# Shaping a nanobody against a response regulator

Our target is a response regulator transcription factor from Actinomycetota, possibly just one domain of it.

Here is its sequence: MRKRVVAYVPELIDRSKVAAAAEVTFVSNPAELASVDADLVVVDLSRPGVVDVLPQIRARTIGFGRHTQRDILDAARAAGCDEVLVRSDFFPRIRELLS

And here is our starting binder, a 120-residue nanobody: QVQLQESGGGLVQAGGSLRLSCAASGSLFTFNVLGWYRQAPGKEREQVAGIISRSSLDYADSVKGRFTISRDNDTVYLQMNSLKPEDTAVYYCAAVKIDAVIPGGVLIYWGQGTQVTVSS

Predicted complex (target, then binder):
Amino acid sequence: MRKRVVAYVPELIDRSKVAAAAEVTFVSNPAELASVDADLVVVDLSRPGVVDVLPQIRARTIGFGRHTQRDILDAARAAGCDEVLVRSDFFPRIRELLS
Amino acid sequence: QVQLQESGGGLVQAGGSLRLSCAASGSLFTFNVLGWYRQAPGKEREQVAGIISRSSLDYADSVKGRFTISRDNDTVYLQMNSLKPEDTAVYYCAAVKIDAVIPGGVLIYWGQGTQVTVSS
């Protein structure tokens, strides 16, 4: 049985890469992540509201962001994101990470 | 051979409007995502807007309310209103095909770019 994966990835090329890697349900608003019933949550950390919702997410959470946004990546770790990856680590490993 | 042809760029005064278009040719398939990116001198390329369908769109925060993306099959448009000098950049059309056969597989095609210059 495959994991139930929920994602907040509004940038459509990134979203396409996520959708190609696994069966994923996408939400359109980061606030929805606080109430999802999922095994894994995937988030684009660069988007407004995402770091703020991280403490409310009950599922294991993987966040990805840009290496140039160190403050955002550090804030995500402090907010309880289980894995915080730069894009160059996340996208090449995406099938492994989402399985 | 997939080719993306942008048109509609040019010089415009602040507050003005431009409409960009990009037509895909040489493809035997319909693209999953079409989009617009831009790159200003000395900056990284950034997303402006992306579209799957009328109900599945995304915009950069900096252009929300001013720009409207639309598509007709494999032709994508960007209506740019209330232009600011900060919008000056080369605008690139992007087309994405999801290839379920290749692991992690998307194919991304880029246009040559069209210059948009907004003078104050």

The site centres on a target helix carrying L12, I13, R15, S16, A19 and A20. Around it lie the strand residue F26 and the loop residues P10, E11, S28, N29, R47 and R66.

Every structure and outcome we discuss comes from computation, with nothing measured at the bench. Numbering runs sequentially along each chain, rather than by an antibody scheme.

## 1. G50→S/Y59→L/V106→R

In the binder's CDR2, G50 and Y59 graze target L12 and R47, respectively, while V106 in CDR3 rests against target S16 and K17. These edits are predicted to render the binder less potent at binding the target. The mutant has no reliable pose, and we cannot single out a culprit.

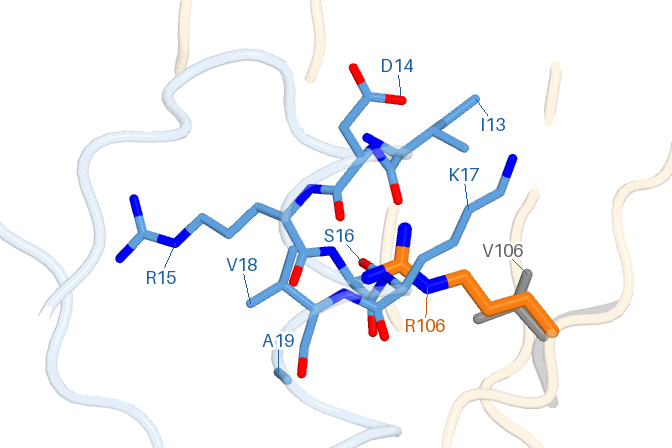
V106→R is overlaid on the earlier pose, old side chain gray and new orange, with target residues including S16 and K17 in blue. In every panel, a dashed line is a polar contact in that particular model; the text goes by what most predictions agree on, which may be fewer bonds.

## 2. D58→S

D58, in CDR2, leans on target P10 and forms a salt bridge with target R47. On this prediction, D58→S would make binding weaker. No dependable pose emerges, but serine is uncharged, so losing the salt bridge is a likely reason.

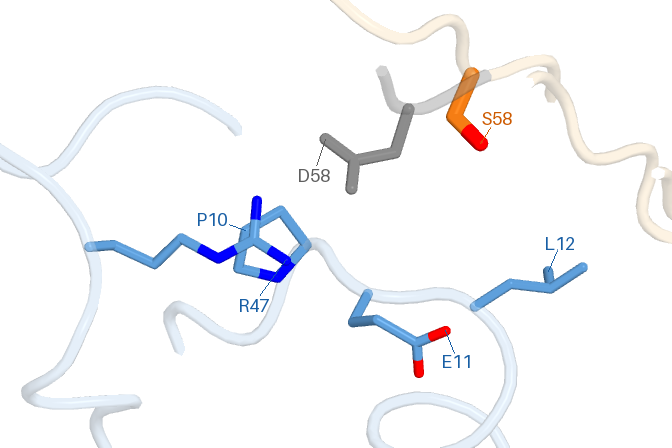
D58→S appears with target P10, E11, L12 and R47.

## 3. G50→V

Back to G50 in CDR2, which only brushes target L12. Basically, G50→V pushes predicted binding downward. The mutant cannot be placed with confidence. Perhaps there is no room for valine, or the backbone needs glycine's flexibility.

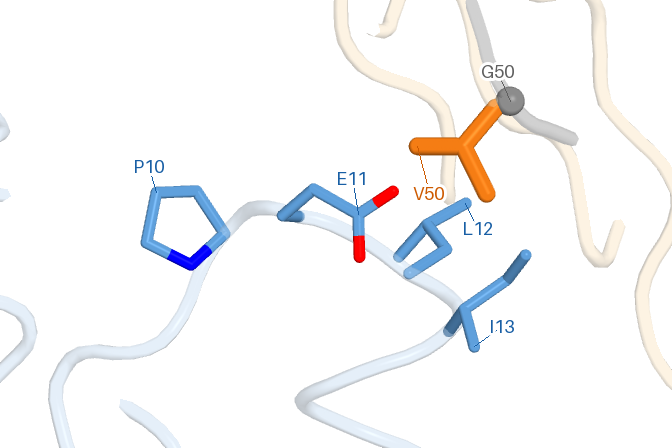
G50→V is overlaid on the earlier pose near target P10 through I13.

## 4. I52→L

I52, also in CDR2, sits against target L12. Following I52→L, the modelled complex is more stable, and this becomes the best design so far. Leucine actually touches L12 less, so added contact is not the explanation. Moving the side chain's branch away from the backbone may ease the fit.

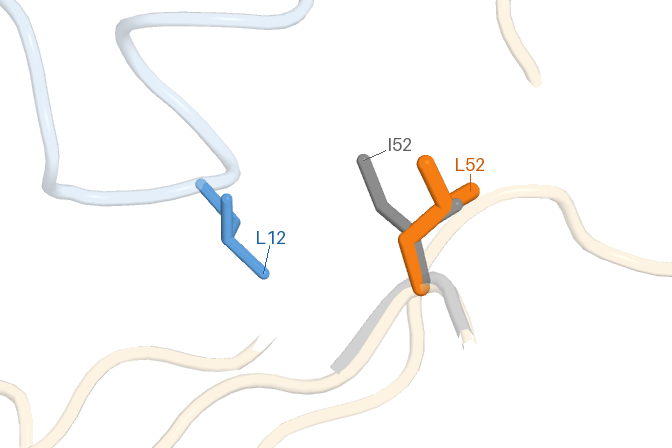
I52→L is shown beside target L12.

## 5. I98→M

Over in CDR3, I98 contacts target S16 and A20. I98→M leaves predicted binding essentially unchanged, so we keep isoleucine. Methionine reaches the same two residues, suggesting that either sizeable nonpolar side chain can do the job.

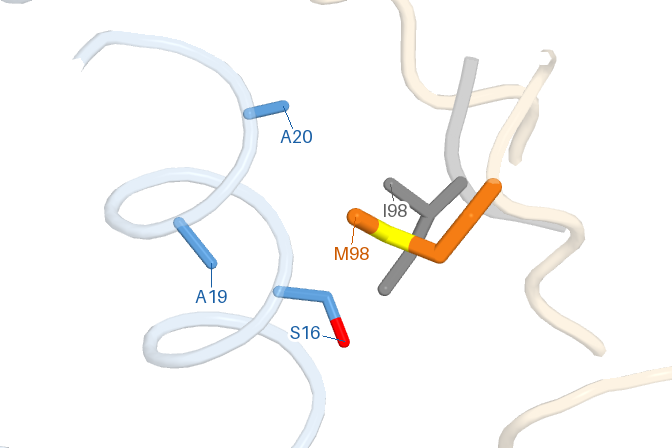
I98→M appears with target S16, A19 and A20.

## 6. D58→E/V96→Y/V106→H

D58 meets target P10 and R47. In CDR3, V96 contacts target I13, and V106 contacts target S16 and K17. Together, these edits are expected to render the binder far less potent at binding. We get no trustworthy pose. All three side chains grow, so crowding is plausible, though we cannot say where.

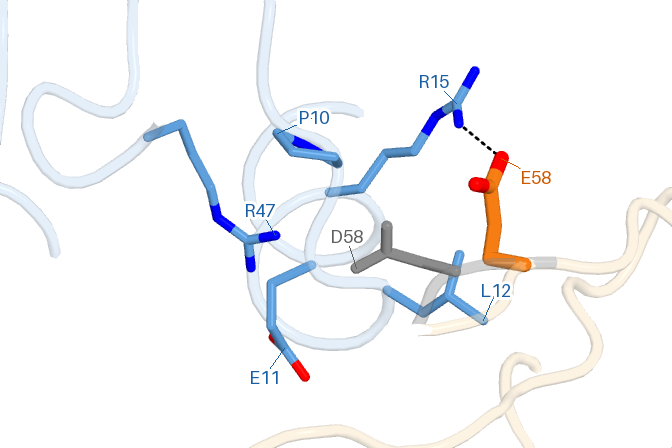
D58→E is shown with target P10, R15 and R47.

## 7. V33→G

Now to CDR1, where V33 presses against target L12. On this prediction, V33→G would make binding much stronger. We carry it forward alongside I52→L.

Glycine hardly touches L12, but look at what happens elsewhere. Binder L52 and V96 now both pack against that leucine, and binder S56 gains a hydrogen bond to target R15. Removing a side chain seems to let the surrounding surface settle closer.

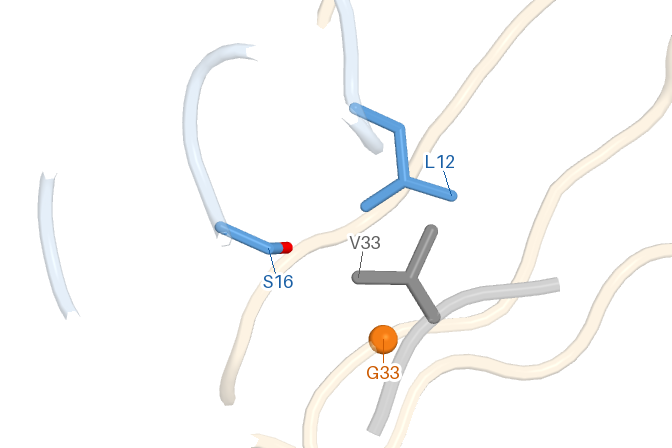
V33→G appears with target L12 and S16.

## 8. G105→L

G105, in CDR3, makes glancing contact with target A20 and R95. Following G105→L, the computed complex is about equally stable, and glycine stays.

Leucine only skims A20. Binder G104 gains a backbone-to-backbone hydrogen bond with that alanine, while binder A100 loses its backbone hydrogen bond to target R95. The two changes may cancel.

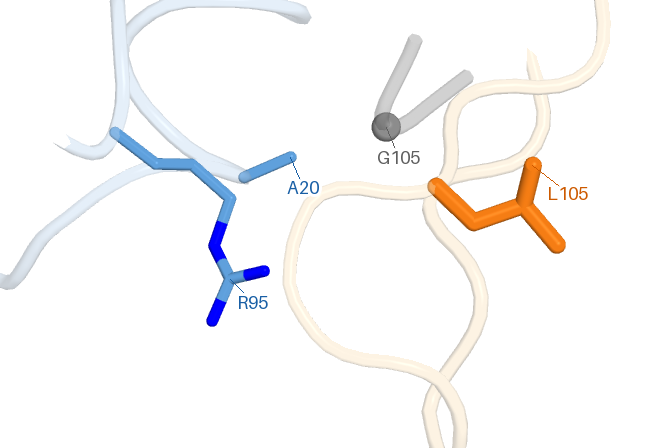
G105→L is shown with target A20 and R95.

## 9. I98→T

We return to I98, lying against target S16 and A20. I98→T weakens predicted binding. Threonine keeps the A20 contact but gives up S16, which binder L52 picks up, and binder A100 loses its hydrogen bond to target R95. Since methionine is tolerated here, threonine is probably too short or too polar.

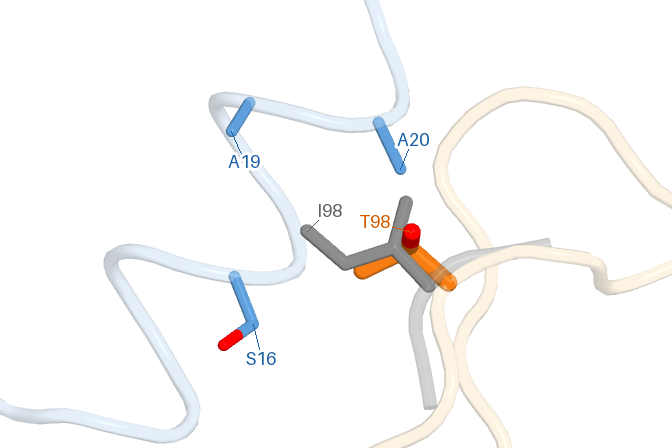
I98→T appears with target S16, A19 and A20.

## 10. V96→I

In the best design so far, V96 contacts target L12. V96→I is predicted to render the binder neither appreciably more nor less potent, so valine stays. Isoleucine spreads across target L12, I13 and S16, and binder L52 also reaches S16. But binder D58 loses its salt bridge to target R47, which may offset the extra packing.

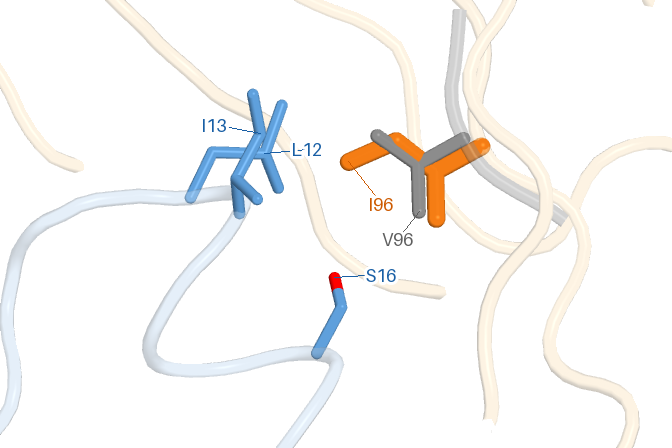
V96→I is shown with target L12, I13 and S16.

## 11. I51→M/L52→M/P103→Q

In CDR2, I51 grazes target L12, while L52 rests on target L12 and R15. P103, in CDR3, has no consistent partner. On this prediction, the edits would make binding little different, and we leave them behind. The contacts at all three positions stay as they are, which probably explains the tie.

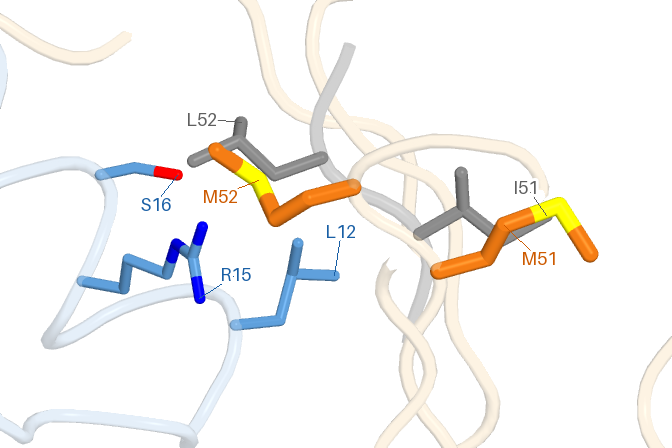
L52→M and I51→M appear with target L12, R15 and S16.

## 12. G33→N/G35→R/G104→I

Here three glycines acquire side chains. G33 and G35, in CDR1, lightly touch target L12, and G104, in CDR3, brushes target K17. Basically, the edits push predicted binding sharply downward. There is no reliable pose to inspect. Polar bulk beside the greasy L12 is a reasonable suspect, although the edits are not separated.

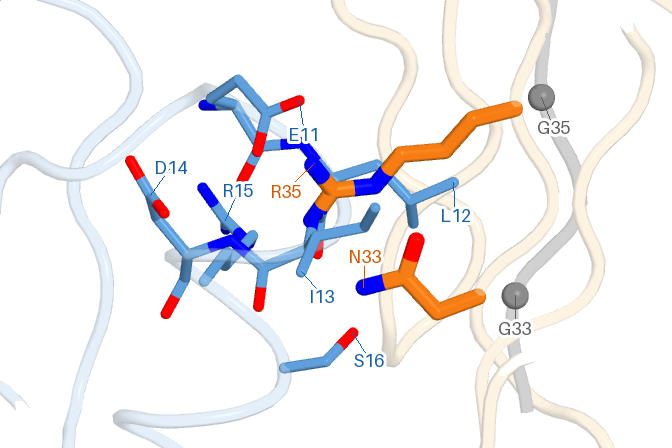
G35→R and G33→N are overlaid on the earlier pose near target E11 through S16.

## 13. T30→G/V96→L/I108→L

T30, in CDR1, makes no lasting target contact. In CDR3, V96 meets target L12 and I108 meets target I13. Following these edits, the modelled complex is more stable, and all three join the best design so far.

The binder shifts. Its L96 now lies against target R15 and S16, and its L108 covers target L12 and I13. Binder N32 gains a backbone hydrogen bond to R15, while framework Y37 packs against L12 and hydrogen-bonds to its backbone. In exchange, binder L52 leaves L12 and R15, and binder S56 loses its bond to R15. The new seating may suit the helix better, but the credit belongs to the group.

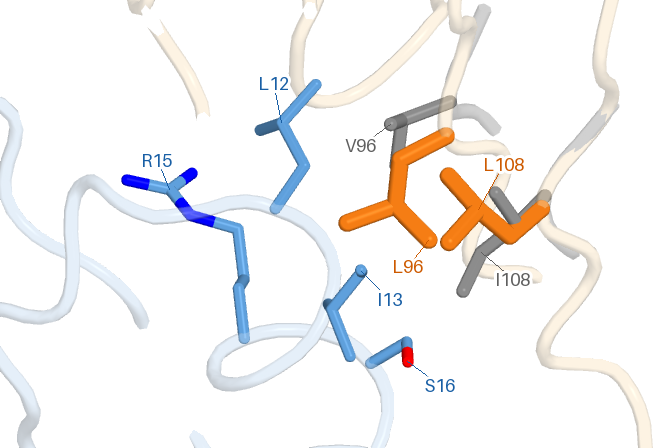
V96→L and I108→L appear with target L12, I13, R15 and S16, the old binder overlaid on the new pose.

## 14. G33→L

G33 is still just within reach of target L12. G33→L greatly weakens predicted binding.

The pose moves, and the new leucine contacts target L12 and I13. Binder L52 and D58 also pick up L12, and binder L96 picks up I13. Yet N32 loses its hydrogen bond to target R15, and Y37 loses both its packing and its bond with L12. Bulk here apparently displaces the helix, and the new contacts do not compensate.

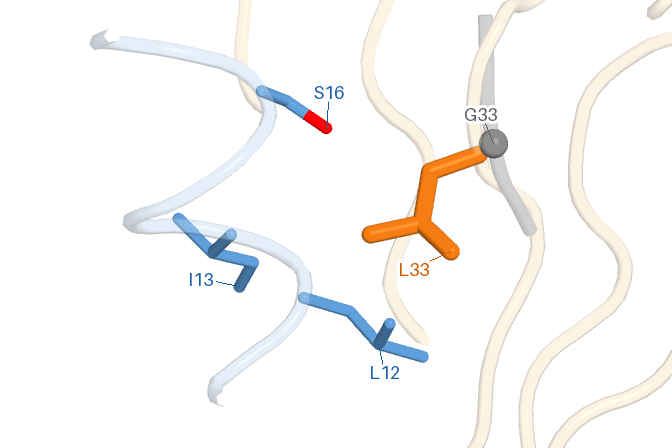
G33→L appears with target L12, I13 and S16, the old binder overlaid on the new pose.

## 15. G33→R/L34→V/L52→M

G33 and its CDR1 neighbour L34 both skim target L12, while L52 now rests on target P10. These edits are predicted to render the binder far less potent. No convincing pose emerges. Crowding by arginine would fit what we know of position 33, but the other edits may contribute.

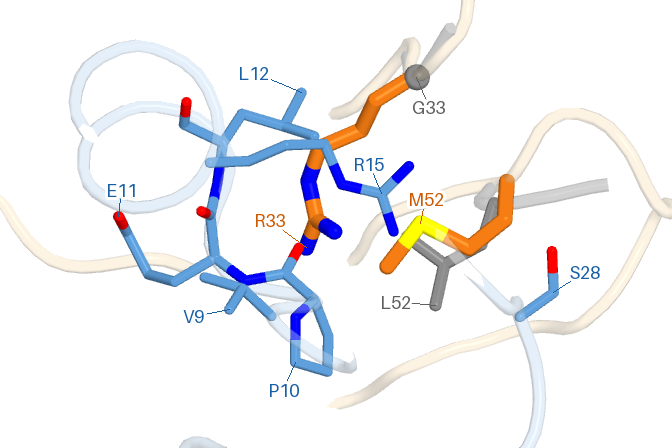
L52→M and G33→R are overlaid on the earlier pose near target P10, L12, R15 and S28.

## 16. L52→V

This mutant shortens L52, the CDR2 residue against target P10. On this prediction, L52→V would make binding weaker. Valine contacts target R15 instead, and framework Q47 loses its hydrogen bond to the P10 backbone. Both valine and isoleucine trail leucine here, suggesting that branching next to the backbone fits poorly.

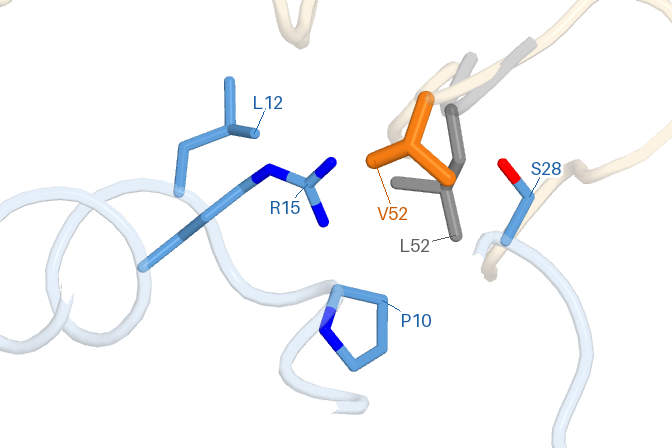
L52→V is shown with target P10, L12, R15 and S28.

## What this target wants

Our overall best is mutant 13, carrying T30→G/V33→G/I52→L/V96→L/I108→L. Its interface is confidently modelled, and its predicted binding is far better than the starting design's.

Here is its sequence: QVQLQESGGGLVQAGGSLRLSCAASGSLFGFNGLGWYRQAPGKEREQVAGILSRSSLDYADSVKGRFTISRDNDTVYLQMNSLKPEDTAVYYCAALKIDAVIPGGVLLYWGQGTQVTVSS

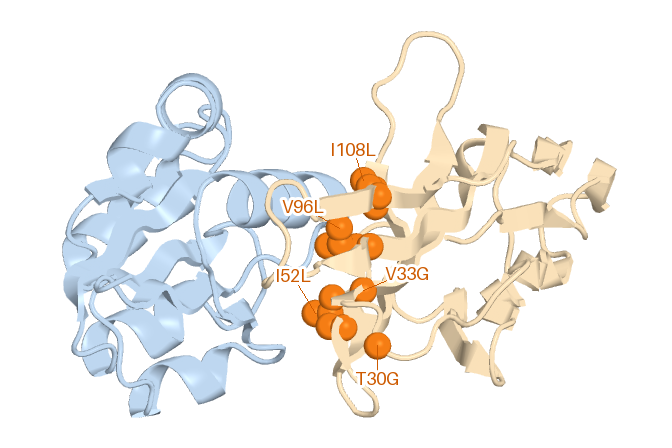
The whole final complex shows the target in pale blue and the binder in pale orange, with side chains that differ from the start as orange spheres.

So what do the predictions favor? First, room for target L12. Glycine at binder position 33 does far better than valine or leucine, and glycine also beats valine at 50.

Second, they favor nonpolar cover along the helix. Binder L96 meets target R15 and S16, L108 meets L12 and I13, and W110 meets I13. Binder V106 spans target S16, A19 and A20, while I98 reaches A19 and F26. Position 98 appears to need a sizeable nonpolar side chain, and 52, beside target P10, prefers leucine. Remember that the leucines at 96 and 108 are supported only jointly with G30.

Third, they favor polar anchors. Binder D58 pairs with target R47, Y37 hydrogen-bonds to target E11 and the helix backbone, and Q47 bonds to the backbone of target P10 and L12. Binder N32 and S56 add bonds to target R15 and S28, respectively.

The predictions argue against bulk at 33, valine at 50, isoleucine or valine at 52, serine at 58 and threonine at 98. They favor letting the helix settle in with its anchors intact over simply adding contacts.